Engineer: The target is the SUMO-conjugating enzyme UBC9 from leotiomyceta.

Target sequence: MSLSQDRIMEELRKWRKKPLFGFYARPYRNRQGVRDMKKWECGIPGKAGTMWEGGLFKLTMTFPEEYPTKPPKCKFDPPLFHPNVFPKTGTVCLSILKEDESWSAGFSIKEILLGIQELLDNPNPESPAQDKPYHLLKKDPAAYRKRIRRVVKENPFIQE

Starting minibinder: MSKAVEEVLNRYDLSEEEKDKIREIVKKNRISGIRLKYVYQEGYQAGYKDYVEGVLAQYEKYKSFSDEEIAEEYKKKFREHQAEQ

Here is the predicted structure of the unmutated complex.
Amino acid sequence: MSLSQDRIMEELRKWRKKPLFGFYARPYRNRQGVRDMKKWECGIPGKAGTMWEGGLFKLTMTFPEEYPTKPPKCKFDPPLFHPNVFPKTGTVCLSILKEDESWSAGFSIKEILLGIQELLDNPNPESPAQDKPYHLLKKDPAAYRKRIRRVVKENPFIQE
Amino acid sequence: MSKAVEEVLNRYDLSEEEKDKIREIVKKNRISGIRLKYVYQEGYQAGYKDYVEGVLAQYEKYKSFSDEEIAEEYKKKFREHQAEQ
């Protein structure tokens, strides 16, 4: 069993023992119920008290063979309207997810998901990945807020 | 089985056998998606090792709550957990 697989299994054990309330994270399962330990399906809620409140946003986490030395690739699926999310792939641009920036092999899946949750309402102007939300936030913050409220309504935490 | 209930079931690391058992509880008791989400979270926090038993126990504990009361309890717990994180 590889080092990456051992670490991913430990992270699953930690998550199942004490998951973050309102989040979800699980290995992908095919129709036969077989798990792919290197591809997780996650849900990140918008923080209460922010314009993202009431939303739950789907995110895929893919672990490279070099994990945990290298970070997982995290993608919103579908791509989220956010300045630090690449529009074609949904890839999250965040320093803790970059090997040459602030990634640490010691980061838990919980810490990664909390970091992405924080990014939602605290976009980084130094790392623009998507033009439309970046420029809208700069030019017209009220219109940006209205657009995010629409995104939340399209991704409701509570169905119906 | 509603789309909302199926979406909730698919968010957790459950075998198909476990999902089927929960589907039966949901069908028998007409459990909504928000109620299932809440009782699953509460069963998990209460430390049940068998997820199906946890869902059933928490459903029984909270079955007198309306769905509106469940939604409000969920929002309250979400804010509490957010403050601790």
């Amino acid at each position: 069993m590889s080092l990456s697989q051992d670490r991913i299994m430990e992270e699953l054990r930690k998550w199942r023992k004490k998951p973050l309330f309102g989040f979800y994270a699980r290995p992908y399962r095919n129709r036969q119920g077989v798990r792919d330990m290197k591809k997780w399906e996650c849900g990140i809620p918008g923080k209460a008290g922010t314009m993202w409140e009431g939303g739950l946003f789907k995110l895929t986490m893919t672990f490279p063979e070099e994990y945990p030395t290298k970070p997982p690739k995290c993608k919103f699926d579908p791509p989220l309207f956010h300045p630090n999310v690449f529009p074609k792939t949904g890839t999250v641009c965040l320093s803790i997810l970059k090997e040459d920036e602030s990634w640490s092999a010691g980061f838990s899946i919980k810490e990664i998901l909390l970091g992405i949750q924080e990014l939602l309402d605290n976009p980084n102007p130094e790392s623009p990945a998507q033009d439309k939300p970046y420029h809208l936030l700069k030019k017209d913050p009220a219109a940006y807020r209205k657009r995010i409220r629409r995104v939340v309504k399209e991704n409701p935490f509570i169905q119906e | 089985m509603s789309k909302a209930v199926e979406e909730v079931l698919n968010r957790y690391d459950l075998s198909e056998e476990e999902k089927d058992k929960i589907r039966e509880i949901v069908k028998k008791n007409r459990i909504s998606g928000i109620r299932l989400k809440y009782v699953y979270q509460e069963g998990y926090q209460a430390g049940y090792k068998d997820y199906v038993e946890g869902v059933l126990a928490q459903y029984e504990k909270y079955k007198s709550f309306s769905d509106e009361e469940i939604a409000e309890e969920y929002k309250k717990k979400f804010r509490e957990h957010q403050a601790e994180q």

Analyst: Every structure and binding outcome here is a prediction drawn from a modelled interface, not a measurement.

Engineer: The first trial makes H81→E in the binder's helix 5. What happens?

Analyst: Predicted affinity falls, so the start remains the running best. Both side chains lie against target F21, but a charged carboxylate probably suits that aromatic ring less well than histidine does. Nearby binder residues also lose contacts with target L20, G22 and A48, though others form elsewhere.

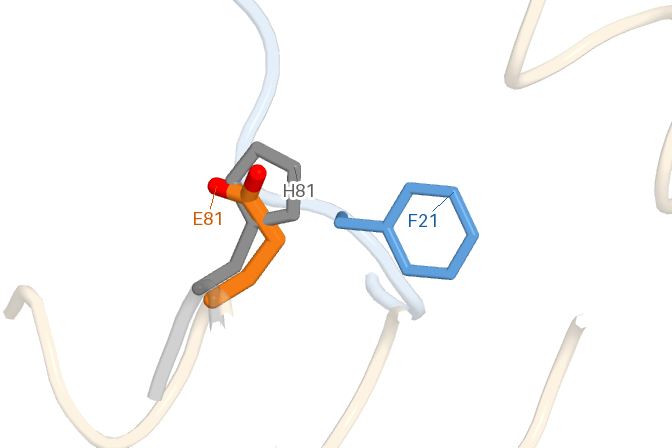
H81→E beside target F21, with the old side chain gray, the new one orange and target residues blue. Dashes in these pictures mark polar contacts in a single prediction; the discussion ignores those that don't recur across predictions.

Engineer: What about D20→E, in helix 2?

Analyst: Predicted affinity is about the same. Neither acidic side chain keeps a hold on the target, and the mutation is not carried forward.

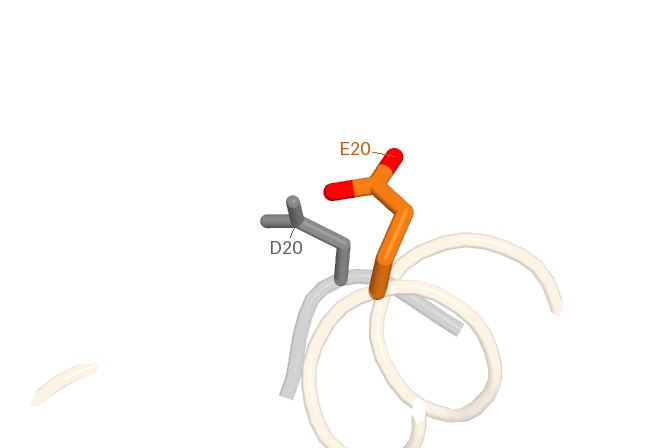
D20→E, with no target residue near enough to draw.

Engineer: How does Y74→R in helix 5 fare?

Analyst: It brings a large predicted loss and is dropped. The tyrosine rests against target F21 and F157, whereas the arginine variant cannot be placed on the target with confidence. Putting a flexible, charged chain among those hydrophobic rings is the likely problem.

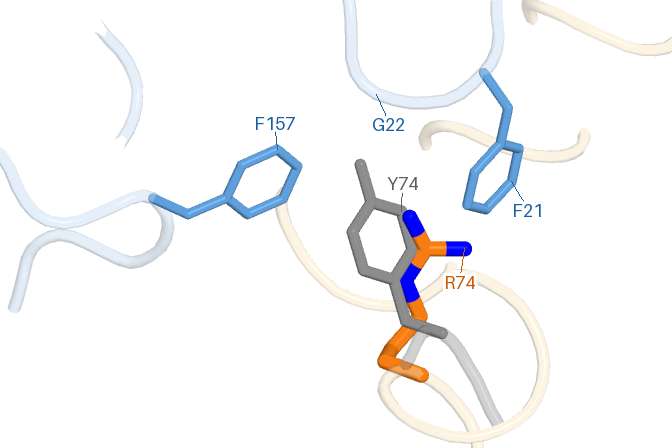
Y74→R with target F21, G22 and F157.

Engineer: Next come Y12→A in a loop and F78→W in helix 5, together.

Analyst: The modelled interface deteriorates sharply, and neither is kept. Binder Y12 only grazes target R26, while binder F78 nestles against target F21, G22, P45 and A48. Tryptophan may crowd that site, but with paired mutations and no reliable structure for the variant, the blame cannot be assigned.

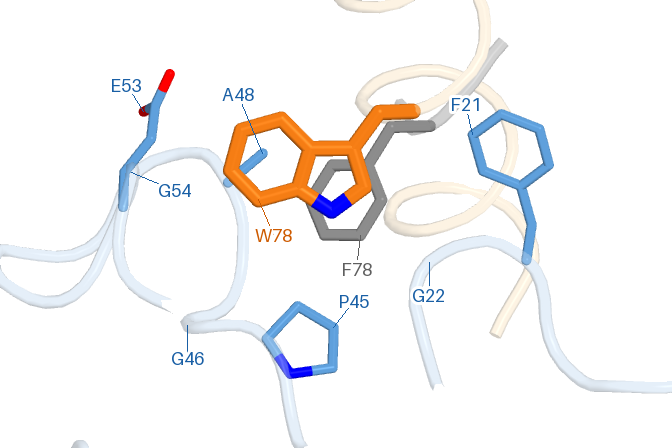
F78→W amid target F21, G22, P45, A48 and their neighbours.

Engineer: And L14→Q in a loop, with Y51→Q in helix 4?

Analyst: There is no clear predicted change, so the start stays. Binder position 14 skims target R29 either way. Binder Y51 leans on target R16 and hydrogen-bonds to it, and glutamine gives up both interactions, which suggests they are dispensable.

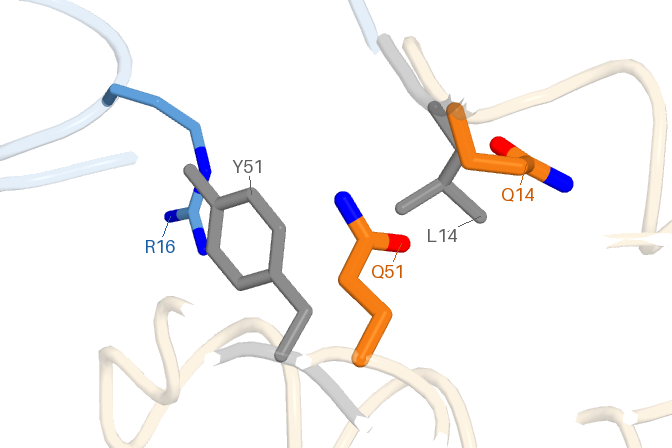
Y51→Q and L14→Q, with target R16.

Engineer: What does Y51→R do alongside the loop mutation F65→M?

Analyst: The pair gives a predicted gain and becomes the running best. Arginine trades the tyrosine's contacts for a hydrogen bond to the backbone of target R16, although this brings positive charges close together. Binder position 65 has no lasting target contact before or after, while binder K75 picks up target I158. The backbone bond may outweigh the repulsion, but neither mutation can be credited alone.

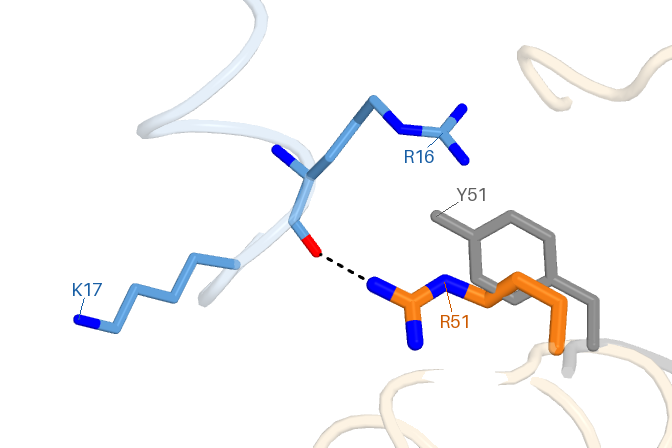
Y51→R near target R16 and K17.

Engineer: On that background, what comes of K37→L in helix 3?

Analyst: Predicted affinity rises greatly, making this the running best. Lysine hydrogen-bonds to the backbone of target F157, whereas leucine packs against that residue, probably a better match for a hydrophobic patch. Binder R11 now supplies a hydrogen bond to that same backbone, and also gains a backbone hydrogen bond with target R26 and packing against target L56.

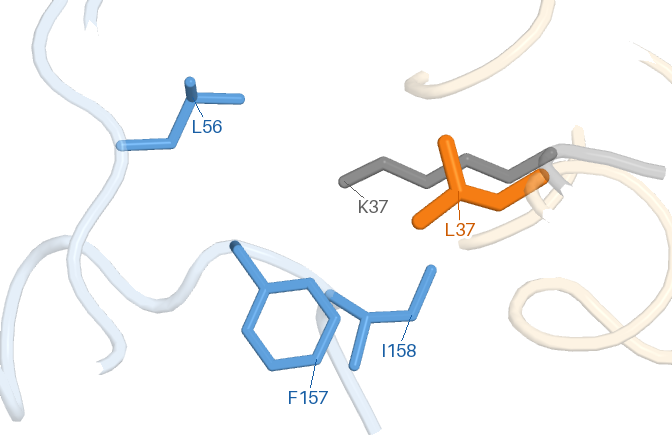
K37→L with target L56, F157 and I158.

Engineer: Further along helix 3, how about Y44→A?

Analyst: The modelled interface improves, and the alanine joins the running best. Tyrosine touches target R16 and P19, while alanine keeps only P19. However, binder Q41 and Q45 gain hydrogen bonds to the backbone of target G22 and P19 respectively, and binder Y12 meets target Y24. The smaller side chain plausibly lets the helix settle closer to the target's loop.

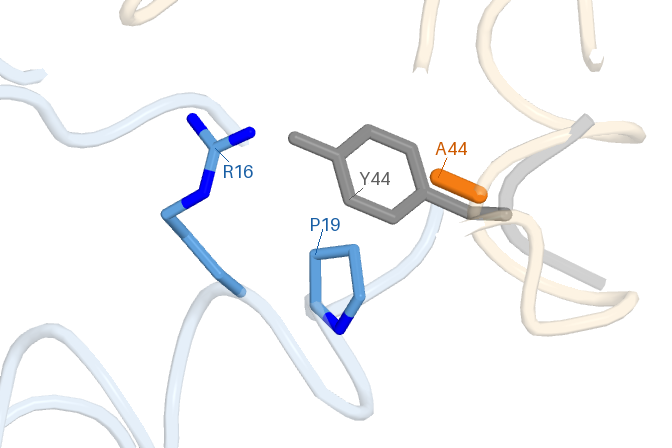
Y44→A beside target R16 and P19.

Engineer: What follows from Q82→E in helix 5?

Analyst: Predicted affinity holds roughly level, so glutamine stays. Glutamate preserves the packing with target K47 and the hydrogen bond to the backbone of target A48. It loses the packing against A48, apparently at little cost.

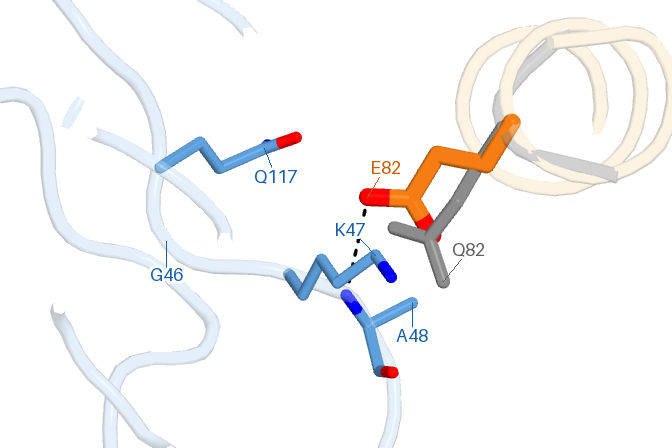
Q82→E with target G46, K47, A48 and Q117.

Engineer: Suppose I34→W in helix 3 is combined with F78→W.

Analyst: That is a predicted loss, and both are set aside. Binder W34 adds target I158 to the isoleucine's contact with F157. Binder W78 loses target G22 but reaches K47, E53 and F157. Meanwhile, binder L37 comes off target F157, and binder R11 off target L56. The bulky rings may disturb existing packing, though their separate effects are unknown.

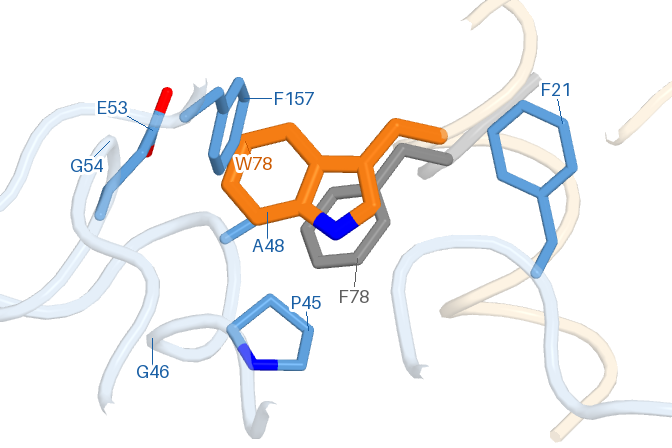
F78→W among target residues including F21, P45, A48, E53 and F157.

Engineer: How do G33→A in helix 3 and Y74→F compare with the running best?

Analyst: They come out about even and are not adopted. Alanine rests on target I158, which glycine hardly reaches, and phenylalanine keeps the tyrosine's contacts with target F21 and F157. Taken with the arginine variant, this suggests that the ring at binder position 74 matters more than its hydroxyl.

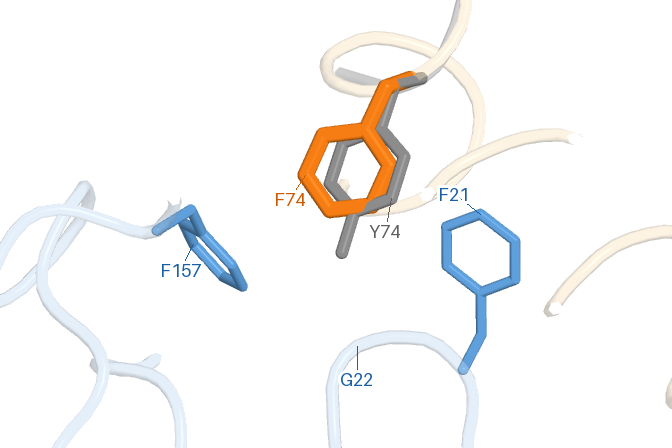
Y74→F with target F21, G22 and F157.

Engineer: What about A4→G in helix 1 plus E42→D in helix 3?

Analyst: The modelled interface is about as good as before, and the running best stands. Glycine loosens the alanine's contact with target Q159, and either acid at binder position 42 only brushes target F21. Both positions appear peripheral.

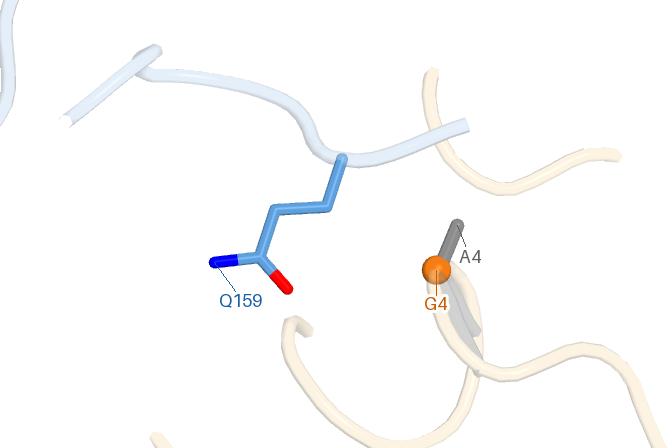
A4→G beside target Q159.

Engineer: And E42→Q by itself?

Analyst: Predicted affinity hardly moves, so glutamate remains. Contact with target F21 stays marginal, suggesting that the charge here matters little. A new hydrogen bond from binder Q82 to target Q117 brings no evident benefit.

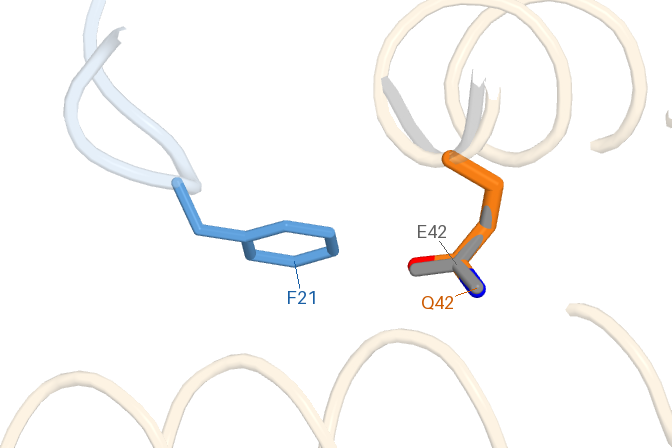
E42→Q near target F21.

Engineer: Another trial pairs Q58→A in helix 4 with R79→K in helix 5. What is the result?

Analyst: Neither a predicted gain nor a loss emerges, and the pair is left out. Binder position 58 has no stable target contact in either form. Lysine still touches target A48 but lacks the arginine's salt bridge to target E53, so that bridge seems inessential.

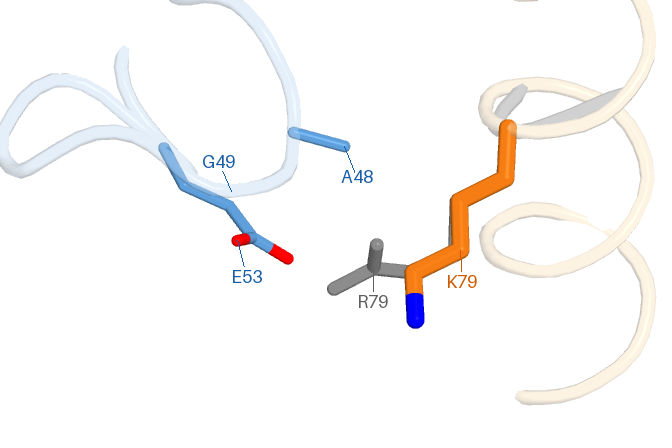
R79→K with target A48, G49 and E53.

Engineer: Back in helix 1, what does A4→H do?

Analyst: It leaves predicted affinity essentially unchanged, so alanine is retained. Histidine keeps the contact with target Q159, lies against target E160 and hydrogen-bonds to its backbone. The contacts do not explain why these additions bring no advantage.

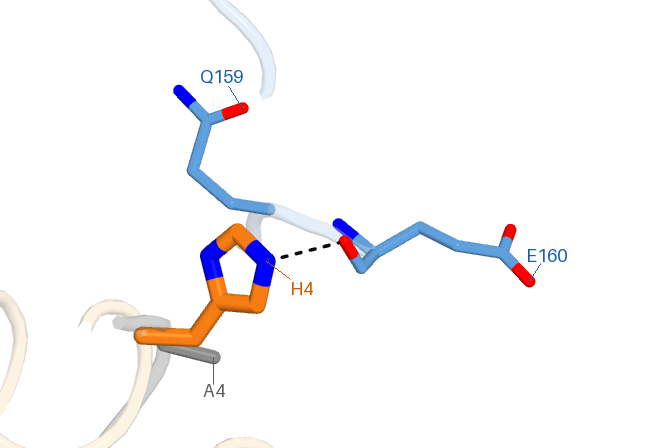
A4→H beside target Q159 and E160.

Engineer: Which design is best overall?

Analyst: The one carrying K37→L, Y44→A, Y51→R and F65→M. It shows a large predicted gain over the start, with a confidently modelled interface.

Its sequence: MSKAVEEVLNRYDLSEEEKDKIREIVKKNRISGIRLLYVYQEGAQAGYKDRVEGVLAQYEKYKSMSDEEIAEEYKKKFREHQAEQ

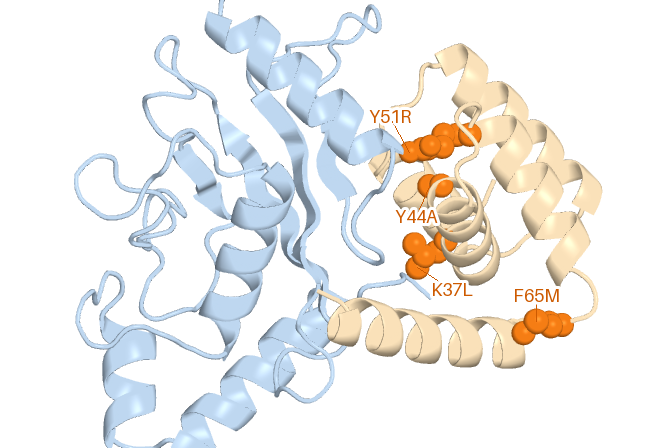
The final complex, with the target pale blue, the binder pale orange and side chains that differ from the start as orange spheres.

Engineer: So what does this target want from a binder?

Analyst: The predictions favor hydrophobic cover for target F21 and F157. On the binder, that means an aromatic ring at 74, either tyrosine or phenylalanine, and leucine at 37, supported by I34, F78 and H81. They also favor a small residue, alanine, at binder position 44 facing target P19, with binder Q41 and Q45 hydrogen-bonding to the backbone of that target loop.

Polar contacts complete the modelled site. Binder R11 hydrogen-bonds with target R26 and F157, and the acidic binder D13 forms salt bridges with target R16, R29 and R35, though no trial varies either position. Arginine at binder position 51 is favored as part of a pair with M65. The changes tried at binder positions 4, 20, 42 and 82 make little predicted difference.

What the predictions disfavor in the binder is charge against the target's aromatic patch, as with K37, R74 or E81, and extra bulk, as with Y44 or the combinations containing W78. Side chains that fit the surface and leave room for their neighbours appear to count for more than those that simply touch more of it.